# Nanobody mutations against sporulation protein YabP

The target is sporulation protein YabP, from an unclassified Clostridium.

Target sequence: MVEERKQNNINVMQNVVLENREKLNVTGINDILSFDDQVVILSTDLGMLTIKGSELKINKLNIDESEVKIEGNISNIGYSQDTEEKKGENIFSKIFR

Starting nanobody, numbered sequentially along the chain: QVQLQESGGGLEQPGGSLRLSCATSGVTIEGAFVGWYRQAPGKQRELVATFLRDGSIKYADFVEGRFTISRDNAKNTVYLQMNGLRPEDTAVYYCHALARPYGSSDYYEYWGQGTQVTVSS

Structure prediction before any mutation:
């Protein structure tokens, strides 16, 4: 059996849809790693996705359908790589937490 | 259905201690976010401490080692031990969970009714 690695991409889609900087729907997530009123960190196959803001709320999270709906005042949405595990990161740590 | 019920609030002196409890029903707290937020008059609700889905714990910076969150999964109860209380800790403390209600594959946020903590100045 010869498998291909470039197959199935159309069926696994990540969408990040932000309405009015107040409602955010993200698909294609693996899990929610951290969550509070100012930061949500999502694990995804395309990298860790960090949502920053205030009064952040999870309207619904369905891990089996790889979807989360976030509401609040959203100020930043960004992908990041390794910051979840420090390794000597210093003044740049935007962590928190 | 789902209920989060806080208890243990009250009036305390600066430097004193209180232990808050949150009895949960209708959800599984293991493998969920479950913890505590607070809201002082005229301020936004803010995280105090929470368990993450992997069982690790996150504290807000202002806690500064004074509070300890714990839980008893067999009793479906979460606790907040508050030591070194200060007047600025005066607030309503809310139990909070992002958890699956029984019979659902979805996670939802749930809030308790709140318990008042007052630290005299």
């Amino acid at each position: 059996m010869v498998e291909e690695r470039k197959q199935n991409n159309i069926n696994v889609m990540q969408n990040v849809v932000l309405e009015n900087r107040e409602k955010l729907n993200v698909t294609g997530i693996n899990d929610i790693l951290s969550f509070d009123d100012q930061v949500v960190i999502l694990s995804t196959d395309l990298g860790m996705l960090t949502i920053k803001g205030s009064e952040l709320k999870i309207n619904k999270l369905n891990i089996d359908e790889s979807e989360v709906k976030i509401e609040g005042n959203i100020s930043n949405i960004g992908y990041s790589q390794d910051t979840e595990e420090k390794k000597g990161e210093n003044i740049f740590s935007k962590i928190f937490r | 259905q789902v209920q989060l019920q806080e208890s243990g609030g009250g009036l305390e002196q600066p430097g004193g201690s209180l232990r808050l409890s949150c009895a949960t029903s209708g959800v599984t707290i293991e493998g969920a976010f479950v913890g505590w937020y607070r809201q002082a008059p005229g301020k936004q609700r803010e995280l105090v401490a929470t368990f993450l889905r992997d069982g690790s714990i996150k504290y807000a910076d202002f806690v500064e080692g004074r509070f300890t969150i714990s839980r008893d999964n067999a009793k479906n109860t979460v606790y907040l031990q508050m030591n070194g209380l200060r007047p600025e800790d005066t607030a309503v403390y809310y139990c909070h969970a992002l958890a699956r209600p029984y019979g659902s594959s979805d996670y939802y946020e749930y809030w308790g009714q709140g318990t008042q903590v007052t630290v005299s100045s």

All structures and effects described here are predictions from a structural model, and none has been verified by measurement.

## Isoleucine in place of Phe33, aspartate in place of Leu98

How does this double mutant compare with the starting nanobody?

Prediction: It is expected to be a much weaker binder. Originally, Phe33 in CDR1 rests against the target's Ile32, Ser34 and Phe35, and Leu98 in CDR3 against target Ile58. The mutant cannot be placed reliably. Removing a ring and bringing a charge to this largely nonpolar patch could each be costly.

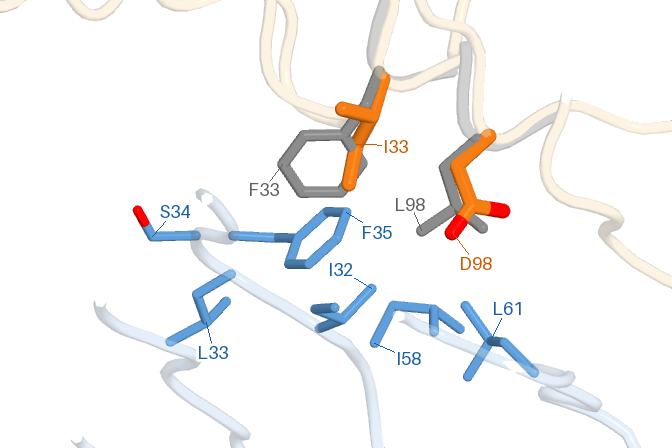
The binder's Ile33 and Asp98 near target Ile32, Phe35 and Ile58, with old side chains gray, new ones orange and target residues blue. Only one of the repeated predictions is pictured each time, with dashes for its possible hydrogen bonds; the description keeps to bonds found in a majority of the models.

## Phenylalanine in place of Tyr107

What does removing one hydroxyl from CDR3 do?

Prediction: Computed binding goes down. Either residue lies against target Leu61 and Ile63 and forms a backbone-to-backbone hydrogen bond with Leu61, so the contacts do not explain the drop.

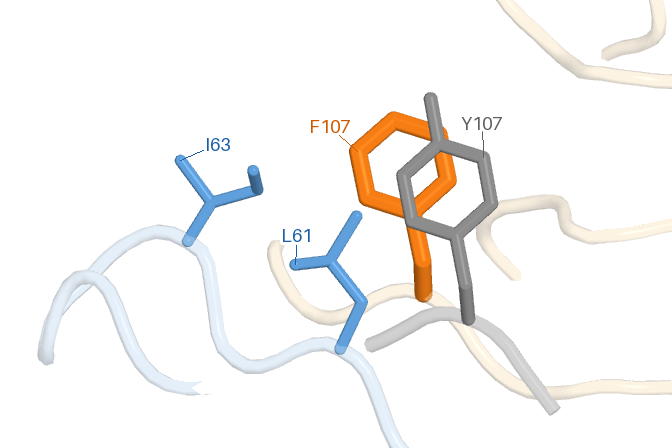
Phenylalanine in place of the binder's Tyr107, beside target Leu61 and Ile63.

## Isoleucine in place of Arg53, phenylalanine in place of Tyr107

What if a CDR2 mutation accompanies that same change?

Prediction: Binding is predicted to be far weaker than for the starting design, and no dependable complex emerges. Arg53 forms a salt bridge with target Asp31, which isoleucine cannot make. Since Phe107 alone costs less, losing that charge pair probably adds to the damage.

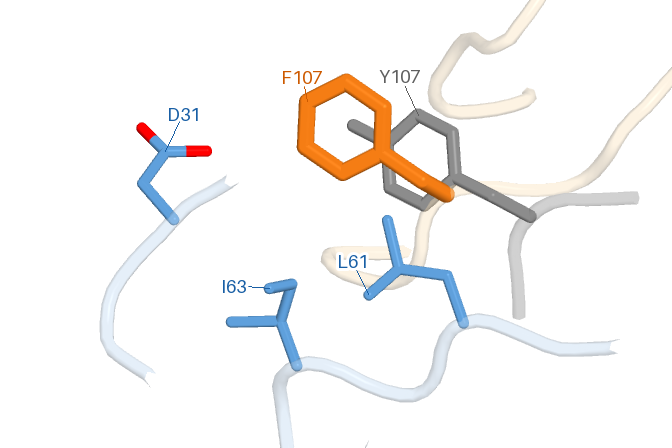
Phenylalanine in place of the binder's Tyr107, with target Asp31, Leu61 and Ile63.

## Glycine in place of Ala32, glutamate in place of Lys58, phenylalanine in place of Tyr107

How does a mutant with a change in every CDR fare?

Prediction: It is predicted to bind more tightly and becomes the running best, with all three mutations carried forward. Glu58 in CDR2 keeps the lysine's hydrogen bond to target Ser34 but gives up its salt bridge with target Asp36. Phe107 holds the same contacts as tyrosine, binder position 32 has no lasting contact either way, and the binder's Leu98 now reaches target Ile32. Phe107 alone was unfavorable, so the gain presumably involves the other mutations or the combination.

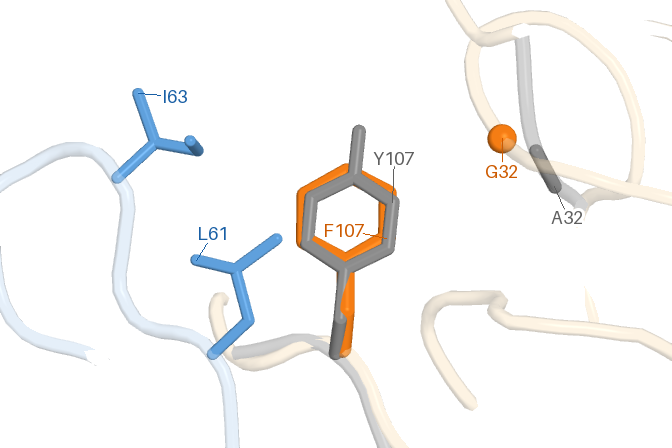
The binder's Phe107 and Gly32 mutations, with target Leu61 and Ile63.

## Tryptophan in place of Phe33, asparagine in place of Asp54, tyrosine in place of Phe107

What comes of a larger ring in CDR1 together with these other changes?

Prediction: Predicted binding is weaker than for the running best. Trp33 still meets target Ile32 and Phe35, but trades Ser34 for Leu61. Elsewhere, Glu58 loses its hydrogen bond to target Ser34 and Leu98 leaves target Ile32. Binder position 54 has no steady partner before or after, and position 107 keeps its contacts. The bulkier ring may shift the fit, though its effect is not isolated.

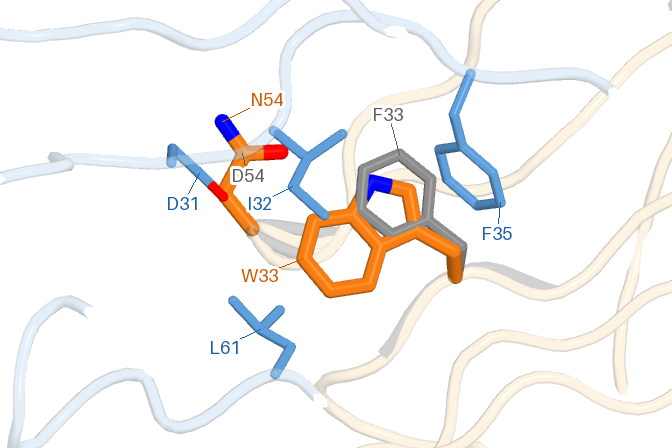
The binder's Trp33 and Asn54 mutations, with target Asp31, Ile32, Phe35 and Leu61.

## Valine in place of Leu98, tyrosine in place of Ser105

What happens when one CDR3 side chain shrinks and another grows?

Prediction: Computed binding falls sharply, leaving no trustworthy pose. In the running best, Leu98 nestles among target Ile32, Phe35 and Ile58, while Ser105 only grazes target Asp64. Valine may be too short to fill the leucine's space, or tyrosine too large for the serine's.

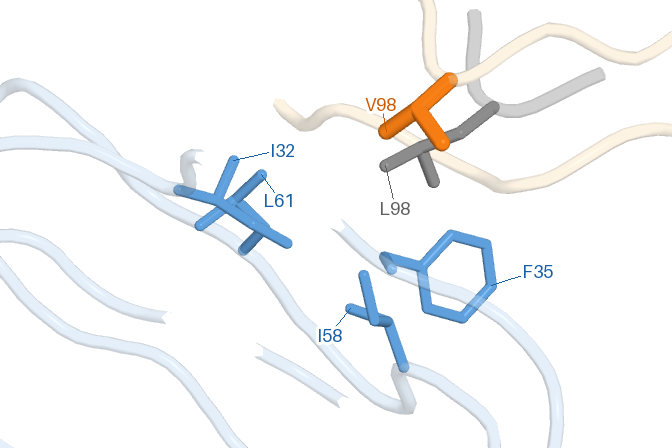
Valine in place of the binder's Leu98, near target Ile32, Phe35, Ile58 and Leu61.

## Asparagine in place of Glu58, tyrosine in place of Phe107, glutamine in place of Glu109

How does the nanobody respond to two amides and a restored tyrosine?

Prediction: This mutant is expected to be a far weaker binder. Asn58 loses the hydrogen bond to target Ser34, perhaps because it is shorter than both glutamate and lysine. In CDR3, Glu109 lies against target Phe35 and hydrogen-bonds to the backbone of target Ile58, whereas Gln109 merely brushes that area. Tyr107 keeps the contacts of phenylalanine, so the lost hydrogen bonds are the likelier cause.

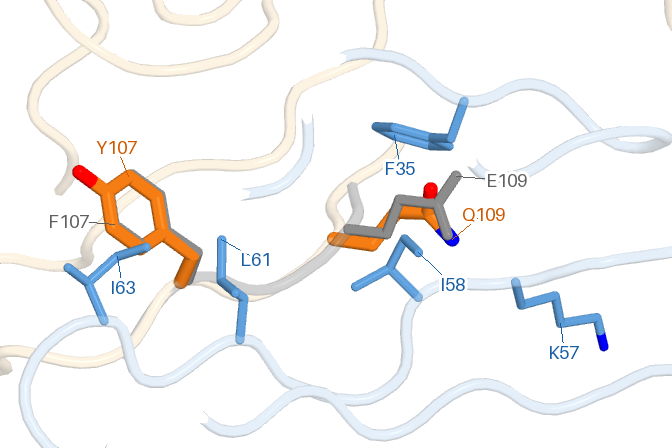
The binder's Tyr107 and Gln109 mutations, with target Phe35, Lys57, Ile58, Leu61 and Ile63.

## Leucine in place of Phe33

How does an aliphatic side chain compare with the ring?

Prediction: The mutant is predicted to bind much more weakly. Leucine holds none of the ring's contacts with target Ile32, Ser34 and Phe35. The binder's Glu58 also lets go of target Ser34, and its Leu98 of target Phe35. Being hydrophobic is evidently not enough: the broad, flat ring seems to support neighboring contacts too.

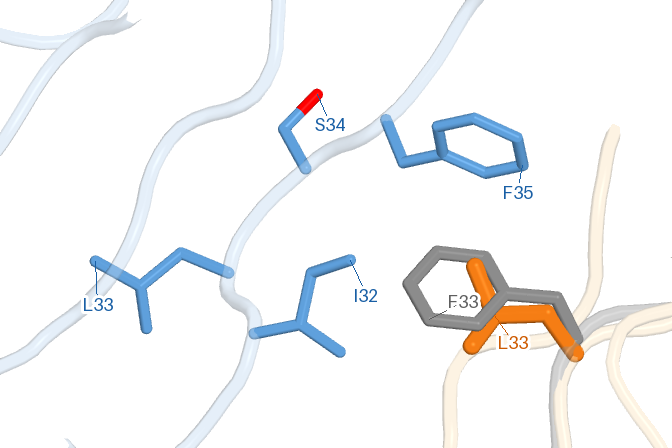
Leucine in place of the binder's Phe33, beside target Ile32, Leu33, Ser34 and Phe35.

## Arginine in place of His96, glutamine in place of Leu98, arginine in place of Asp106

What does a more positively charged CDR3 do?

Prediction: Predicted binding is far weaker, and the nanobody finds no reliable position. In the running best, His96 and Leu98 both touch target Phe35, while Asp106 lies against target Lys60 and hydrogen-bonds to Asn62. The mutations plausibly bring charge and polarity onto a nonpolar patch and set a positive side chain beside a lysine, but their effects cannot be separated.

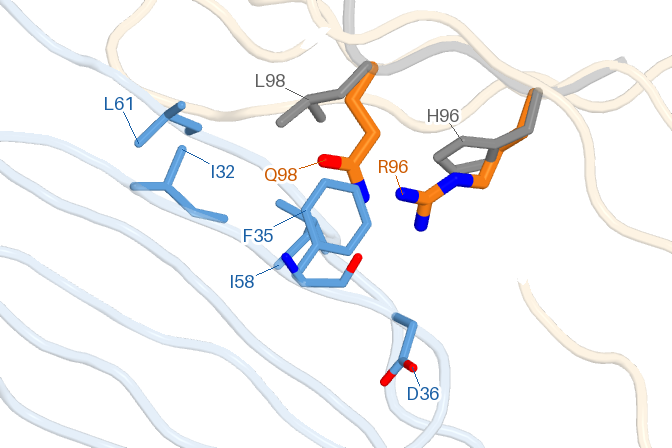
The binder's Gln98 and Arg96 mutations, with target Ile32, Phe35, Asp36 and Ile58.

## Histidine in place of Phe33

What about a smaller, polar ring in CDR1?

Prediction: Computed binding drops steeply. His33 still touches target Ile32 and Phe35 and adds a hydrogen bond to the Ile32 backbone, but no longer rests on Ser34. The binder's framework Gln44 also gains a hydrogen bond to target Gln38. These bonds apparently do not make up for replacing a larger nonpolar face.

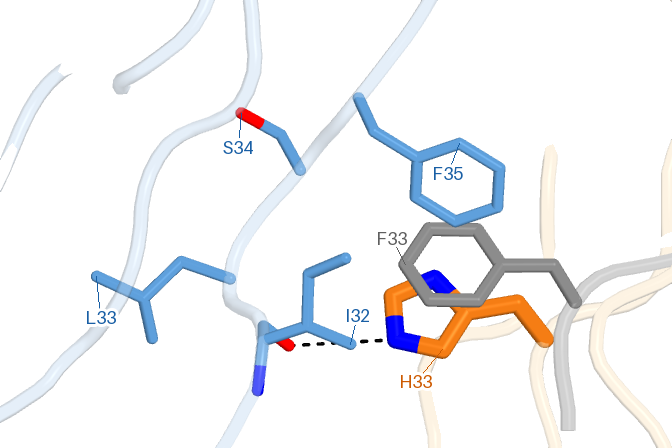
Histidine in place of the binder's Phe33, beside target Ile32, Leu33, Ser34 and Phe35.

## Asparagine in place of Glu58, threonine in place of Asp106, glutamine in place of Glu109

What follows when three acidic residues become neutral?

Prediction: A much weaker binder is expected, with no credible pose. The original side chains hydrogen-bond to target Ser34, Asn62 and the Ile58 backbone, respectively. Asn58 and Gln109 also appeared together in an earlier unfavorable mutant, so Thr106 need not be the cause.

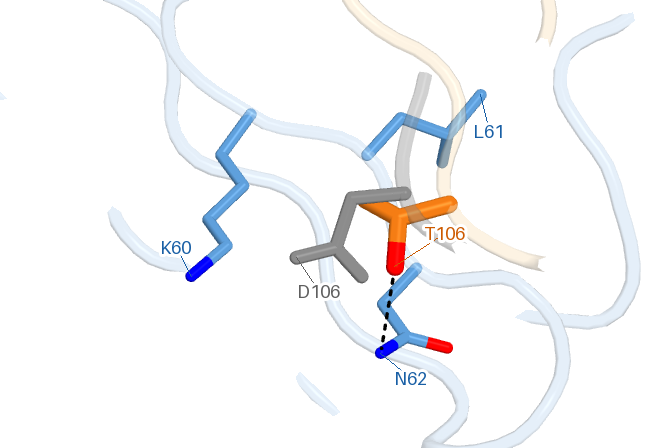
Threonine in place of the binder's Asp106, near target Lys60, Leu61 and Asn62.

## Lysine in place of Leu52

How does adding a charge at this CDR2 position affect the design?

Prediction: Predicted binding is stronger, and Lys52 joins the running best. Leucine only skims target Leu33, and lysine just as lightly touches Leu33 and Ser34. The binder's Leu98 loses its contact with target Ile32. Nothing here clearly explains the gain, although a partly exposed site may suit a polar side chain.

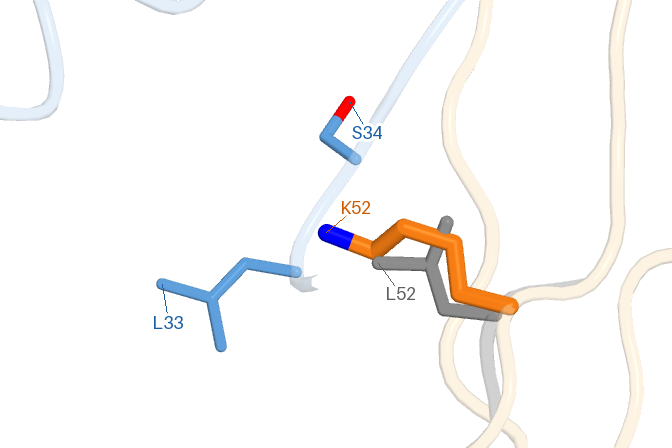
Lysine in place of the binder's Leu52, near target Leu33 and Ser34.

## Glycine in place of Leu98, threonine in place of Glu109

What is the effect of trimming two CDR3 side chains?

Prediction: The mutant is predicted to bind far more weakly, and its placement is uncertain. Both original residues lie against target Phe35 and Ile58, and Glu109 also hydrogen-bonds to the Ile58 backbone. Glycine probably leaves a gap, and threonine may not reach that backbone.

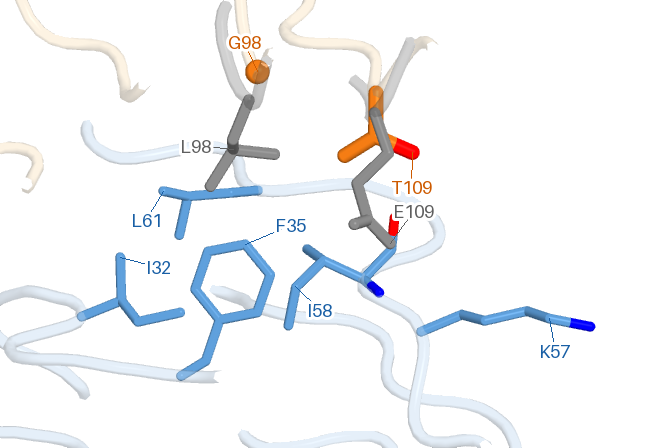
The binder's Thr109 and Gly98 mutations, with target Ile32, Phe35, Lys57 and Ile58.

## Threonine in place of Lys52, lysine in place of Arg53, glycine in place of Ser105

How does this triple mutant, which keeps a positive charge at position 53, compare?

Prediction: Computed binding goes down a long way, with no convincing complex. In the running best, Arg53 lies against target Asp31 and Ile63 and forms the salt bridge with Asp31, while Lys52 and Ser105 make only glancing contact. Lysine may not reproduce arginine's reach and flat charged group, but the other mutations could also be responsible.

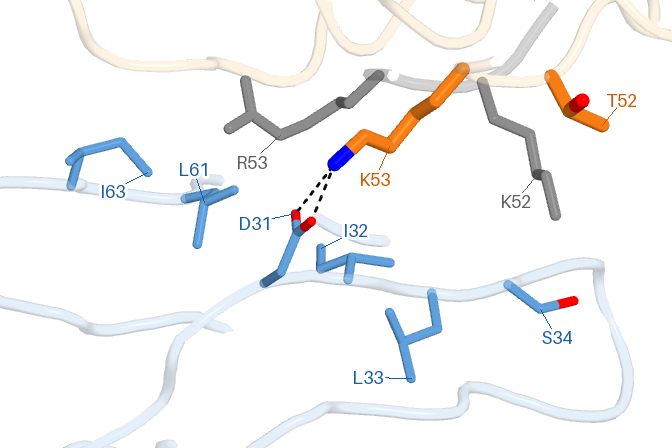
The binder's Lys53 and Thr52 mutations, with target Asp31, Leu33, Ser34 and Ile63.

## Glycine in place of Glu30

What does removing this CDR1 side chain do?

Prediction: Predicted binding is about the same, and the running best keeps Glu30. Neither residue has a steady contact with the target, which fits the lack of effect.

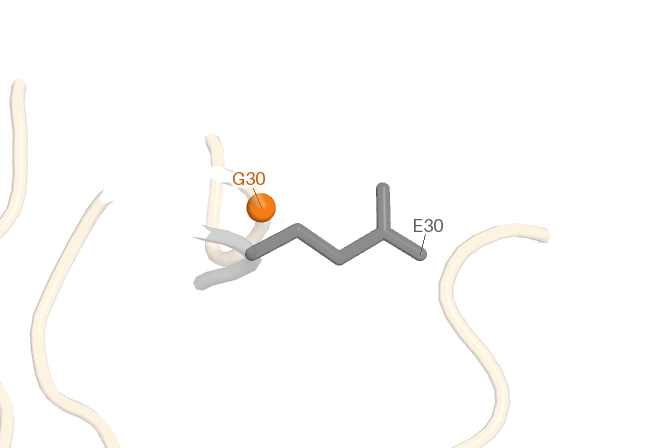
Glycine in place of the binder's Glu30, with no target residue close enough to draw.

## Glycine in place of Arg53, leucine in place of Phe107, aspartate in place of Glu109

How do smaller residues fare at these three positions?

Prediction: The mutant is expected to be a much weaker binder and cannot be positioned with confidence. Glycine cannot pair with target Asp31, leucine offers no ring to target Leu61 and Ile63, and aspartate may fall short of the target's Ile58 backbone. Any of these could contribute.

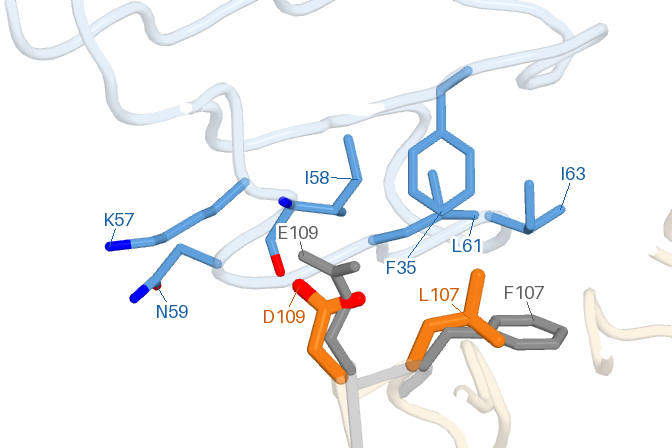
The binder's Leu107 and Asp109 mutations, with target Phe35, Ile58, Leu61 and Ile63.

## Lysine in place of Arg100

What happens when one basic residue replaces another in CDR3?

Prediction: Computed binding is essentially unchanged, so the running best stays as it is. Neither side chain engages the target steadily. The binder's Leu98 regains contact with target Ile32, to no evident benefit.

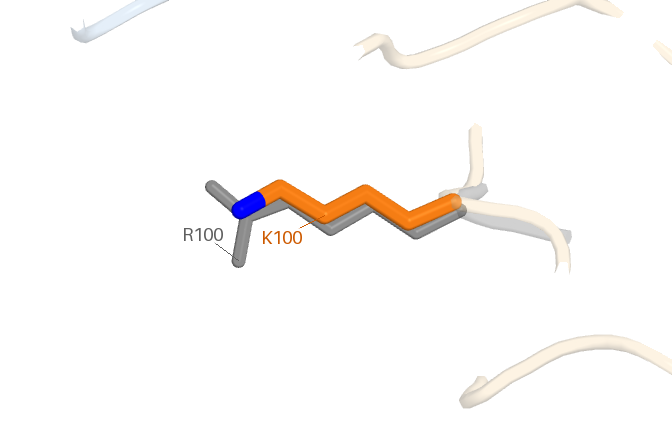
Lysine in place of the binder's Arg100, with no target residue close enough to draw.

## Lysine in place of Arg100, proline in place of Tyr102

What if that lysine comes with a proline nearby?

Prediction: This mutant is predicted to bind more tightly, and both mutations are kept. Neither position holds a contact with the target before or after. Further along CDR3, Ser105 gains a hydrogen bond to target Asn62, while Asp106 keeps its own bond to Asn62 but no longer packs against it. Since Lys100 alone made little difference, proline probably supplies the gain, perhaps by restricting the loop's shape.

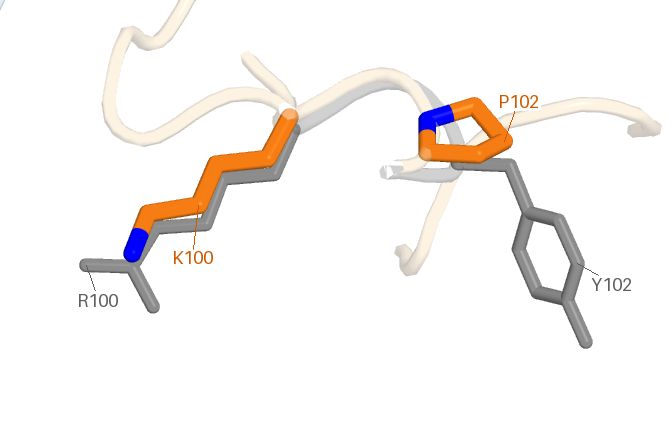
The binder's Lys100 and Pro102 mutations, with no target residue close enough to draw.

## The overall design

Which nanobody comes out best?

Prediction: The one carrying Gly32, Lys52, Glu58, Lys100, Pro102 and Phe107. It is expected to be a much stronger binder than the starting design, and its interface is modelled with confidence.

Final sequence: QVQLQESGGGLEQPGGSLRLSCATSGVTIEGGFVGWYRQAPGKQRELVATFKRDGSIEYADFVEGRFTISRDNAKNTVYLQMNGLRPEDTAVYYCHALAKPPGSSDFYEYWGQGTQVTVSS

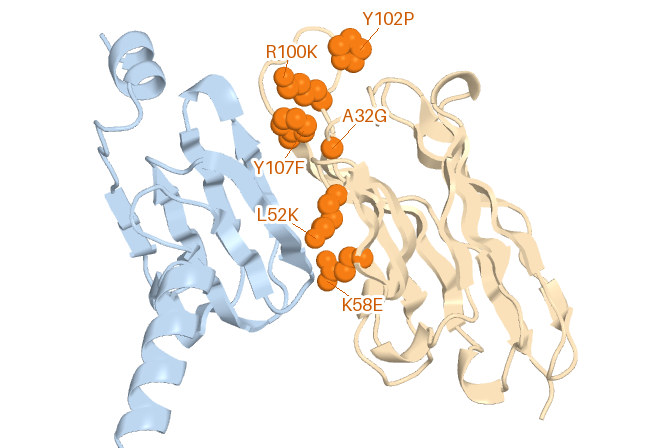
The final complex, with the target pale blue, the binder pale orange and side chains that differ from the start as orange spheres.

## What YabP wants from a binder

Which features do the predictions favor?

They favor a nonpolar center that spans two target strands, around Ile32, Phe35 and Ile58. The clearest preference is phenylalanine at binder position 33, where leucine and histidine each sharply weaken predicted binding. The binder's Leu98 and His96 complete the cover over target Phe35. Nearby, an aromatic residue at binder position 107 lies on target Leu61 and Ile63 and pairs with the Leu61 backbone. Tyrosine and phenylalanine make the same contacts there.

Around this center, the predictions favor polar side chains with enough reach. The binder's Arg53 pairs with target Asp31, Glu58 with Ser34, and Glu109 with the Ile58 backbone, while Ser105 and Asp106 both bond to target Asn62. In the framework, Tyr37 rests on target Asp36 and Arg45 forms a salt bridge with target Asp37.

The changes to avoid are replacing the binder's Phe33, making Leu98 smaller or polar, replacing Arg53, and shortening or neutralizing Glu109. Apart from Phe33, that evidence comes from combined mutations and is less certain. Room for improved predicted binding appears at the margins, as with the binder's Lys52 and probably Pro102, which barely meet the target or stay clear of it.